Designing an antibody Fv against the co-chaperonin GroES

The starting design is an antibody Fv with this sequence: VH: DVKLQESGGGLVQPGGSLKLSCAASGFTFSKYFMSWVRQTPEKRLEWVAYILDKGNVTYYPDTVKGRFTISRDNAKNTLYLQMNSLKEDTAMYYCARINTLLIGGKAMDVWGAGTTVTVSS VL: DIQMTQSPSSLSASLGGKVTITCKASQDIVKRVAWYQHKPGKGPRLLIHYASTLHPGIPSRFSGSGSGRDYSFSISNLEPEDIATYYCLQAYRGFTFGGGTKLEIK

Its target is the co-chaperonin GroES: MAKVNIKPLEDKILVQANEAETTTASGLVIPDTAKEKPQEGTVVAVGPGRWDEDGEKRIPLDVAEGDTVIYSKYGGTEIKYNGEEYLILSARDVLAVVSK

Predicted starting complex, target first:
């Protein structure tokens, strides 16, 4: 069980991608060439936020640890840490937070 | 009915070890984050660990880091807490379900009734 | 780590009255605050999340508000069943409970 020791800087977040489904609801297999890299993931760490214009306080992220987010496919940097794959994104590349 | 039931509490000597279990029923266990929270004799609530739905990422406060290990078995719908090097850890230990899809973030929405751990020589 | 300072530590109030409990976070937690009721012999009960959103099944006489570092929780029209200890919880990074408020009804 890997403990995450990565602390994102500024407005960055650390995300673990959720797996894409390989079949439709009808049981059809989605071809590998048609699959997109998952654009939904779990936020596992958040940065402290950018400094304000005067450099006096942090502007905190409106994305929190444990959130399920939808993000840009082309945003961020993929990394591997202790055998697990993660994505480092700017919070600006987050498109939505999933809720019920 | 959604239910969490803790077990494995008891009396243990300082420096000893104990493993707590929490049986879950009434919901799809593998889709929820899970947590352990304790209530001290002084009636403070202290979060001690949480674990993501897949079991691959865990979080701990500094007070228990390196001594406690949270784990889960999604096939058995069971959450665990391995507690080592016990010292000032006497408390009622609660298992809690974390709902991450609530509007505005996560909260512990379902709790067990707790199991008592007493560390005494 | 994020600290939560809860006030007061105890309260006494009359049936039908209103009480207010506050929590101050050591940093801006962007409304990631929940409020819990805890009675002896039971696990805590979630009342409010996201500072002001009432959990399903919780009576509307419970309410919450706040932003930034400063959050409030109120119970109006107090009933005997409200005798309990109440806790705030930050859920922005890890979890931190406030120190608790014991409510008694006289």
């Amino acid at each position: 069980m890997a403990k995450v020791n990565i602390k994102p800087l500024e407005d960055k977040i650390l995300v673990q991608a959720n797996e894409a489904e390989t079949t439709t609801a009808s049981g059809l297999v989605i071809p590998d060439t048609a699959k997109e890299k998952p654009q939904e993931g779990t936020v596992v760490a958040v940065g402290p936020g950018r400094w304000d214009e005067d450099g006096e306080k942090r502007i905190p992220l409106d994305v929190a640890e444990g959130d399920t987010v939808i993000y840009s496919k082309y945003g961020g940097t993929e990394i591997k840490y202790n055998g697990e794959e993660y994505l480092i994104l700017s919070a600006r590349d987050v498109l939505a937070v999933v809720s019920k | 009915d959604v239910k969490l039931q803790e077990s494995g509490g008891g009396l243990v000597q300082p420096g000893g070890s104990l493993k707590l279990s929490c049986a879950a029923s009434g919901f799809t266990f593998s889709k929820y984050f899970m947590s352990w929270v304790r209530q001290t004799p002084e009636k403070r609530l202290e979060w001690v660990a949480y674990i993501l739905d897949k079991g691959n990422v865990t979080y701990y406060p500094d007070t228990v880091k390196g001594r406690f290990t949270i784990s889960r078995d999604n096939a058995k719908n069971t959450l665990y807490l391995q507690m080592n090097s016990l010292k000032e850890d006497t408390a009622m230990y609660y298992c809690a379900r974390i709902n991450t899809l609530l509007i505005g973030g996560k909260a512990m929405d379902v709790w067990g009734a707790g199991t008592t751990v007493t560390v005494s020589s | 780590d994020i600290q939560m300072t809860q006030s007061p530590s105890s309260l006494s109030a009359s049936l039908g009255g209103k009480v207010t409990i506050t929590c101050k976070a050591s940093q801006d937690i962007v409304k990631r605050v929940a409020w819990y009721q805890h009675k002896p012999g039971k696990g805590p009960r979630l009342l409010i999340h996201y500072a002001s959103t009432l959990h399903p099944g919780i009576p509307s006489r419970f309410s919450g508000s706040g932003s930034g570092r400063d959050y409030s929780f109120s119970i109006s029209n107090l009933e005997p069943e409200d005798i309990a200890t109440y806790y705030c919880l930050q859920a922005y990074r890890g979890f931190t409970f406030g120190g608790g408020t014991k409510l008694e009804i006289k």

All structures and binding outcomes here are computed, and none is measured. Binder residues carry H: for the heavy chain or L: for the light chain, while GroES residues have no prefix. Numbering is sequential along each chain.

The design sits over the GroES stretch from Pro60 to Asp67. L:Asp28 and L:Val30 rest on Pro60, L:Arg32 pairs with Asp62 and Asp67, and H:Tyr50, H:Lys106, L:Tyr92 and L:Gly94 hydrogen-bond to Glu65. H:Phe33 lies against Thr42 and Gly66, CDR-H2 reaches the target's N-terminus, and CDR-H3 meets its C-terminus. Each candidate is made from, and compared with, the best design so far, called the parent sequence.

1. L:Gly94, in CDR-L3, hydrogen-bonds through its backbone to Glu65. Does mutating glycine 94 to lysine enhance affinity over the parent sequence? Prediction: No, affinity is greatly diminished. No reliable bound arrangement emerges, so there are no new contacts to explain the loss.

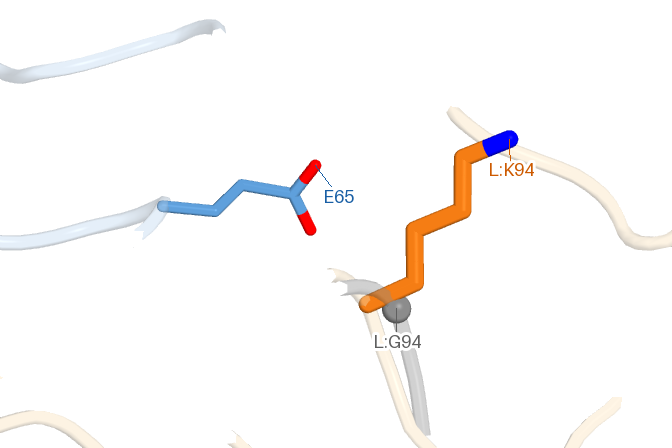
L:Gly94 to lysine near Glu65, overlaid on the parent's pose, with the old side chain gray, the new one orange and target residues blue. Throughout, dashed lines are the polar contacts of just the one model drawn; some don't hold up in repeat predictions, and the text doesn't count them.

2. H:Lys106, in CDR-H3, hydrogen-bonds to the backbone of Glu65. Would changing lysine 106 to glutamine leave GroES bound more firmly? Prediction: No, far less firmly. The Fv cannot be placed with confidence. Glutamine can donate hydrogen bonds but is shorter and neutral, so reach or charge may matter here.

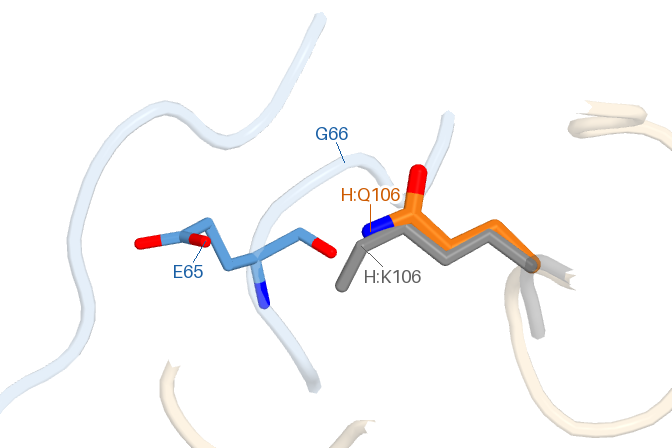
H:Lys106 to glutamine near Glu65 and Gly66, overlaid on the parent's pose.

3. L:Arg32, in CDR-L1, forms salt bridges with Asp62 and Asp67, bonds to the Asp62 backbone and rests on Ala64. Does arginine 32 to aspartate help, hurt or make no difference? Prediction: It hurts badly. The binding mode becomes uncertain, plausibly because a negative charge now faces an acidic patch.

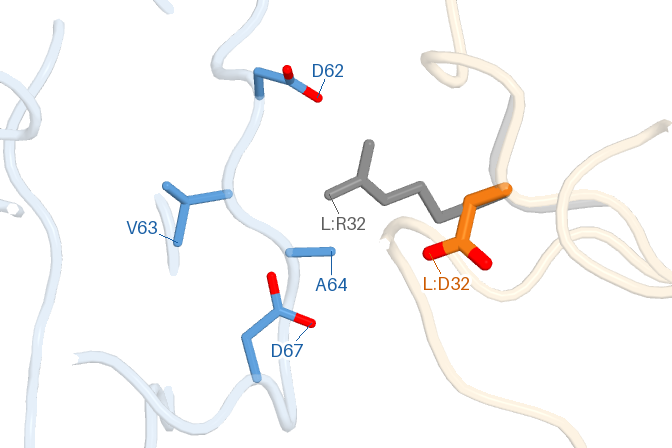
L:Arg32 to aspartate near Asp62, Ala64 and Asp67, overlaid on the parent's pose.

4. The parent sequence still has L:Arg32 paired with Asp62 and Asp67. Does the arginine 32 to alanine candidate show enhanced affinity? Prediction: No, sharply diminished. Again no dependable complex emerges. Alanine brings no repelling charge, which suggests that losing arginine's interactions is costly in itself.

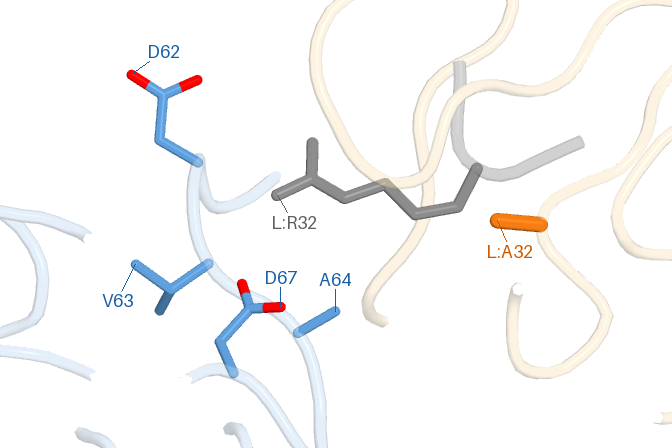
L:Arg32 to alanine, with Asp62, Val63, Ala64 and Asp67.

5. H:Leu101, in CDR-H3, lies against Val98 and Lys100 and shares a backbone hydrogen bond with Lys100. Is GroES held more firmly after mutating leucine 101 to phenylalanine? Prediction: No, about as firmly, and leucine stays. The ring touches Lys100 but gives up Val98 and the hydrogen bond, so this site appears fairly tolerant.

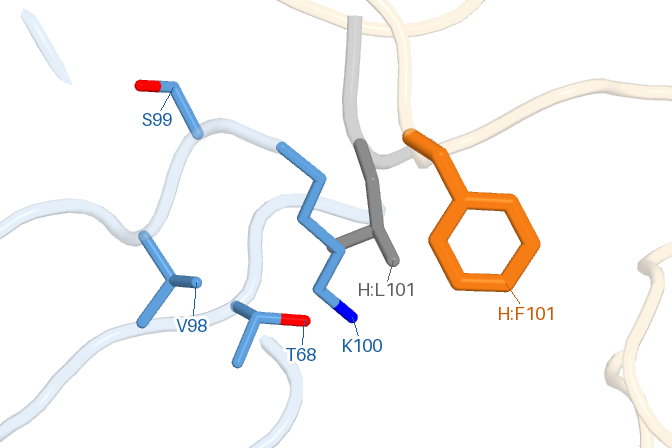
H:Leu101 to phenylalanine, with Thr68, Val98, Ser99 and Lys100.

6. L:Val30, in CDR-L1, rests on Pro60 and Asp62, while the L:Gly94 backbone bonds to Glu65. How do valine 30 to asparagine and glycine 94 to lysine rate together: helpful, harmful or neutral? Prediction: Very harmful. The placement is too uncertain to show contacts. The lysine alone does similar damage to this parent, so the asparagine's effect cannot be separated.

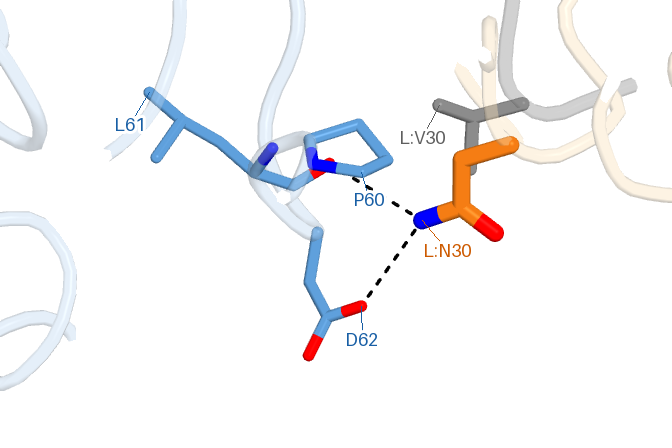
L:Val30 to asparagine, with Pro60, Leu61 and Asp62.

7. H:Lys106 reaches the Glu65 backbone with a hydrogen bond. Does lysine 106 to methionine enhance affinity? Prediction: No, it is greatly diminished. The Fv finds no convincing position. Methionine offers a long, flexible chain without the amino group, so this result and glutamine's both point to lysine's charged tip.

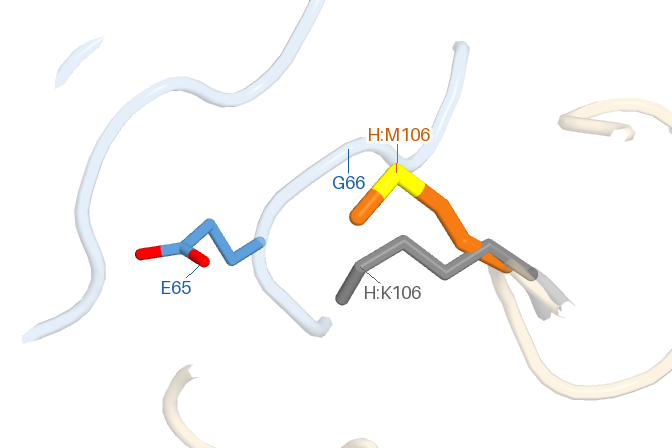
H:Lys106 to methionine near Glu65 and Gly66, overlaid on the parent's pose.

8. L:Arg32 engages Asp62, Ala64 and Asp67. Would arginine 32 to lysine leave the target bound more firmly? Prediction: No, much less firmly. No trustworthy pose emerges even though the charge is preserved. Arginine's broad guanidinium group can probably span the aspartates and the backbone in a way that lysine's amine cannot.

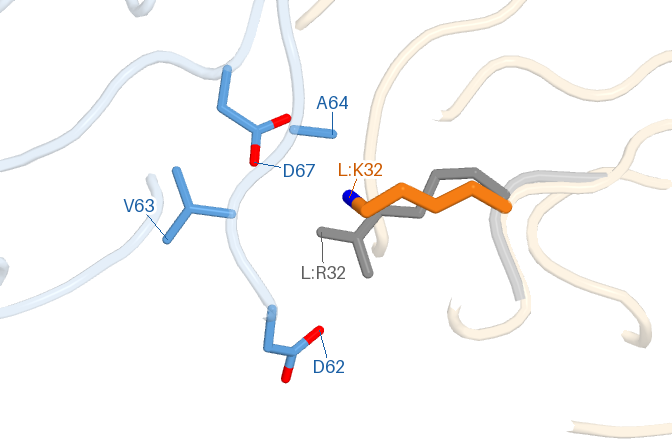
L:Arg32 to lysine near Asp62, Ala64 and Asp67, overlaid on the parent's pose.

9. H:Val57, in CDR-H2, rests on Val4, and H:Ile103, in CDR-H3, grazes Ser99 and Lys100. Is valine 57 to leucine with isoleucine 103 to proline helpful, harmful or neutral? Prediction: Helpful, and both mutations enter the parent sequence. H:Leu57 contacts Ala2, Val4 and Val44, while H:Pro103 still only grazes Ser99 and Lys100. H:Asn56 gains a backbone hydrogen bond with Ala2, H:Tyr59 meets Val4, and H:Tyr60 meets Lys3. Leucine may seat the target's N-terminus better and proline may stiffen CDR-H3, but neither is tested alone.

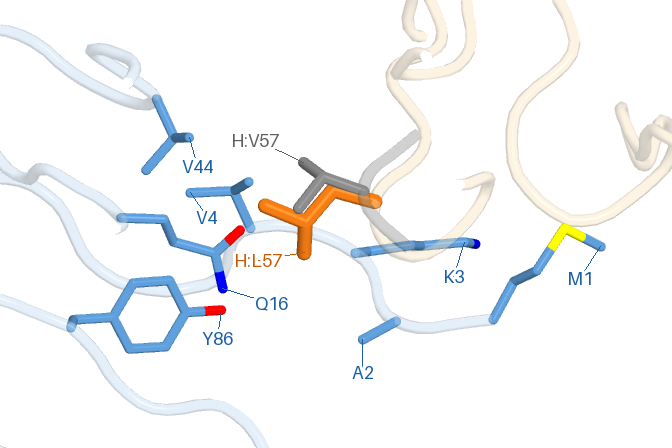
H:Val57 to leucine, with Met1 through Val4, Gln16, Val44 and Tyr86.

10. In the new parent sequence, the L:Gly94 backbone still bonds to Glu65. Does glycine 94 to lysine enhance affinity here? Prediction: No, it is greatly diminished. L:Lys94 keeps the bond and H:Phe33 gains contact with Thr42, but H:Tyr50 no longer lies against Glu65. The fit around Glu65 may be disturbed, though these small shifts hardly explain so large a loss.

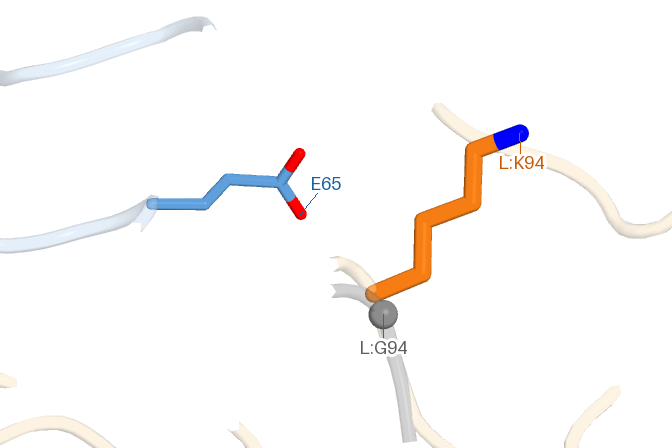
L:Gly94 to lysine, with Glu65.

11. L:Arg93, in CDR-L3, only brushes Glu65. Does arginine 93 to valine leave GroES bound more firmly? Prediction: Yes, more firmly, and the mutation is carried forward. L:Val93 makes only glancing contact with Val46 and Glu65, too little to explain the gain. Its branched side chain may favor a useful loop shape.

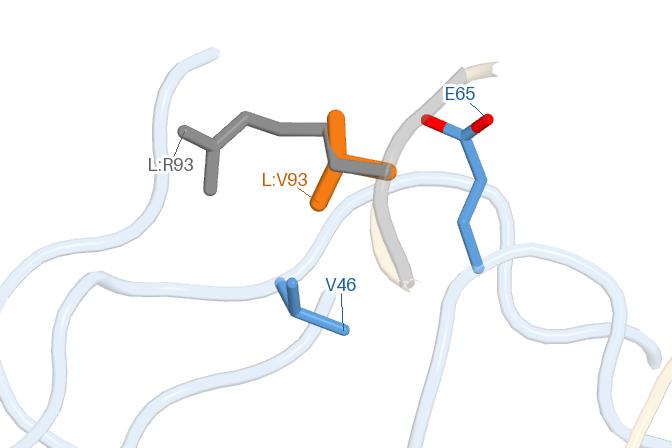
L:Arg93 to valine, with Val46 and Glu65.

12. L:Val93 now lightly touches Val46 and Glu65. Does valine 93 to glycine help, hurt or change nothing? Prediction: It hurts badly. L:Gly93 just brushes Glu65, and neighboring L:Tyr92 loses its backbone hydrogen bond with that residue. Glycine's flexibility probably loosens a loop that needs to lie against the target's backbone.

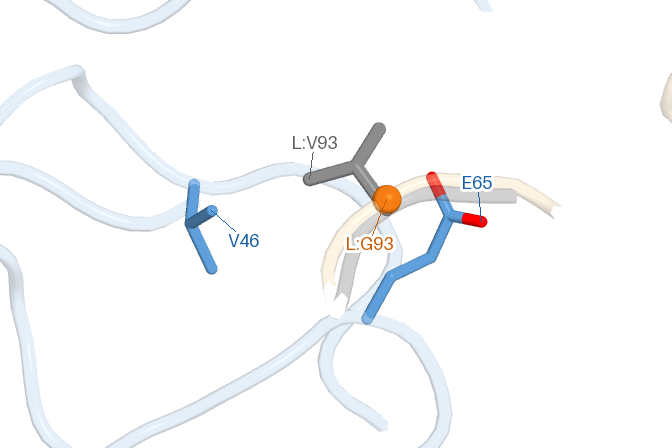
L:Val93 to glycine, with Val46 and Glu65.

13. H:Phe33, in CDR-H1, only skims Thr42 and Gly66 in this parent sequence. Does the phenylalanine 33 to glutamine candidate show enhanced affinity? Prediction: No, markedly diminished. H:Gln33 gains a hydrogen bond to the Gly66 backbone, so the contacts do not account for the drop. The ring may help support the surrounding binder loops.

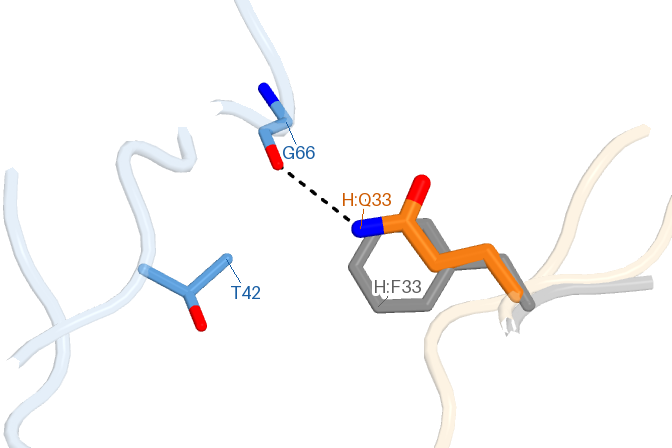
H:Phe33 to glutamine, with Thr42 and Gly66.

14. L:Gly94 retains its backbone bond to Glu65. Would glycine 94 to lysine leave GroES bound more firmly than the current parent sequence does? Prediction: Yes, more firmly, and the lysine is kept. L:Lys94 makes the same backbone bond, with no new contact to explain the gain. This candidate differs from candidate 10 only in having L:Val93 in place of L:Arg93. Perhaps a positive charge near Glu65 is useful once it has no like charge next door.

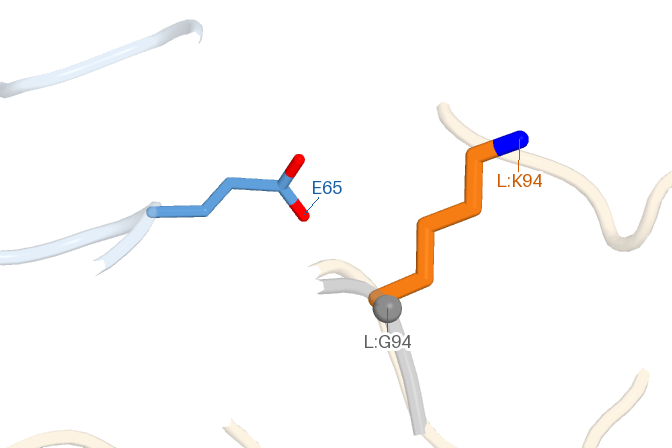
L:Gly94 to lysine, with Glu65.

15. L:Arg32 still bridges Asp62 and Asp67 and rests on Ala64. How does arginine 32 to threonine rate: helpful, harmful or neutral? Prediction: Very harmful. L:Thr32 merely grazes Ala64. L:Val30 also loses Asp62, L:Tyr92 loses Val46, and H:Asn56 loses its bond to Glu84, suggesting that arginine anchors the wider interface.

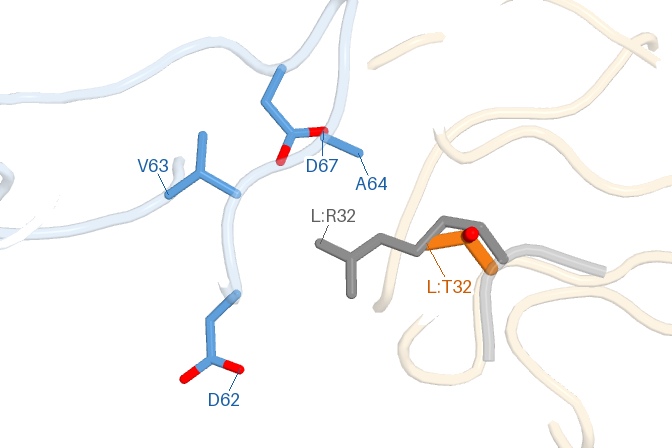
L:Arg32 to threonine, with Asp62, Val63, Ala64 and Asp67.

16. H:Gly55, in CDR-H2, scarcely contacts Met1. Does glycine 55 to leucine enhance affinity? Prediction: No, it is greatly diminished. H:Leu55 finds no lasting partner. H:Phe33 gains contact with Gly66 and H:Lys54 bonds to Asn18, but H:Asn56 loses its bond to Gln16, H:Thr58 its backbone bond with Ala2, and H:Tyr59 its contact with Val4. Glycine may permit a turn that positions these neighbors.

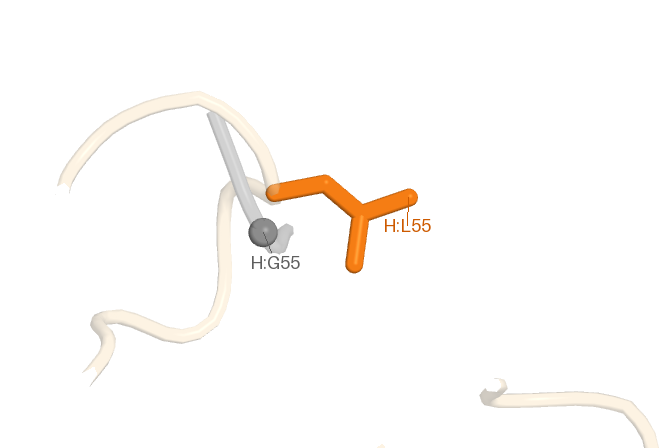
H:Gly55 to leucine, with no target residue near enough to draw.

17. H:Leu57 nestles among Ala2, Val4, Gln16 and Val44. Is the target held more firmly after changing leucine 57 to phenylalanine? Prediction: No, less firmly. The ring keeps Val4 and Val44 but trades Ala2 and Gln16 for Tyr86. Although H:Phe33 gains Gly66 and L:Tyr92 gains Leu61, H:Asn56 loses its bond to Glu84, H:Thr58 its bond with Ala2, and H:Tyr59 its contact with Val4. The ring is probably too bulky for the target's N-terminus to settle alongside.

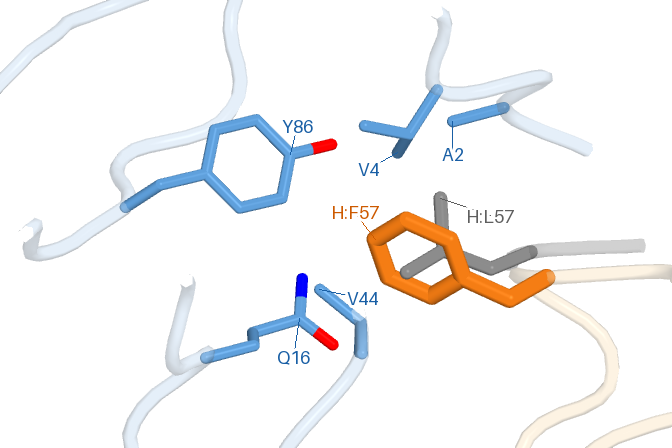
H:Leu57 to phenylalanine, with Ala2, Val4, Gln16, Val44 and Tyr86.

18. L:Tyr92, in CDR-L3, lies on Val46 and Ala64 and hydrogen-bonds to the backbones of Leu61 and Glu65. Does tyrosine 92 to tryptophan help, hurt or make no difference? Prediction: It hurts. L:Trp92 adds contact with Pro60 and swaps the Leu61 bond for one to the Val63 backbone, while L:Arg32 loses its bond to the Asp62 backbone. The larger ring may nudge that arginine out of place.

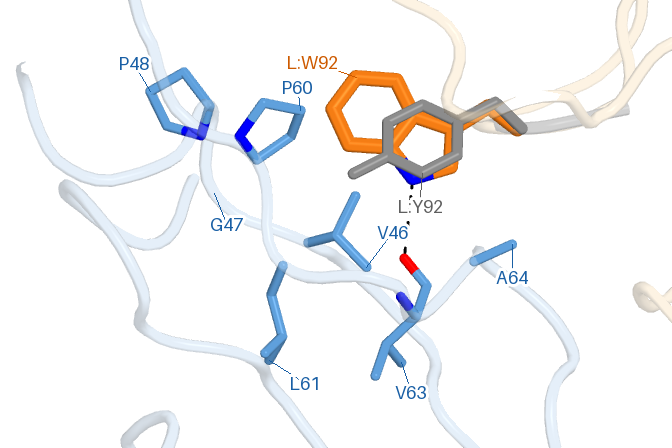
L:Tyr92 to tryptophan, with Val46, Pro60, Leu61, Val63 and Ala64.

The best design is candidate 14, which carries H:Leu57, H:Pro103, L:Val93 and L:Lys94. Its interface is modelled with confidence, and it is predicted to bind far better than the starting design.

Its sequence is: VH: DVKLQESGGGLVQPGGSLKLSCAASGFTFSKYFMSWVRQTPEKRLEWVAYILDKGNLTYYPDTVKGRFTISRDNAKNTLYLQMNSLKEDTAMYYCARINTLLPGGKAMDVWGAGTTVTVSS VL: DIQMTQSPSSLSASLGGKVTITCKASQDIVKRVAWYQHKPGKGPRLLIHYASTLHPGIPSRFSGSGSGRDYSFSISNLEPEDIATYYCLQAYVKFTFGGGTKLEIK

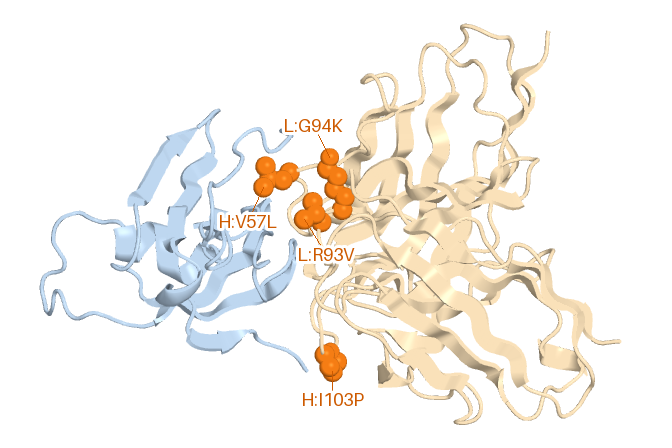
The final complex, with GroES pale blue, the binder pale orange and side chains that differ from the start as orange spheres.

For GroES, the predictions favor a binder that grips the acidic stretch from Asp62 to Asp67 with specific positive side chains: L:Arg32 across the aspartates, where even lysine is no substitute, and H:Lys106 at the Glu65 backbone. Beside them, L:Tyr92 suits the site better than tryptophan. L:Val93 is preferred to arginine or glycine, and L:Lys94 helps next to that valine but hurts next to arginine.

At the target's N-terminus, the predictions favor a medium-sized hydrophobic side chain, H:Leu57, against Ala2, Val4 and Val44, although its gain is seen only together with H:Pro103. At the C-terminus, H:Leu101 and phenylalanine serve about equally. The changes to avoid are removing the charged anchors, putting larger rings at H:57 or L:92, and assuming that lightly contacting residues such as H:Phe33 and H:Gly55 are free to replace.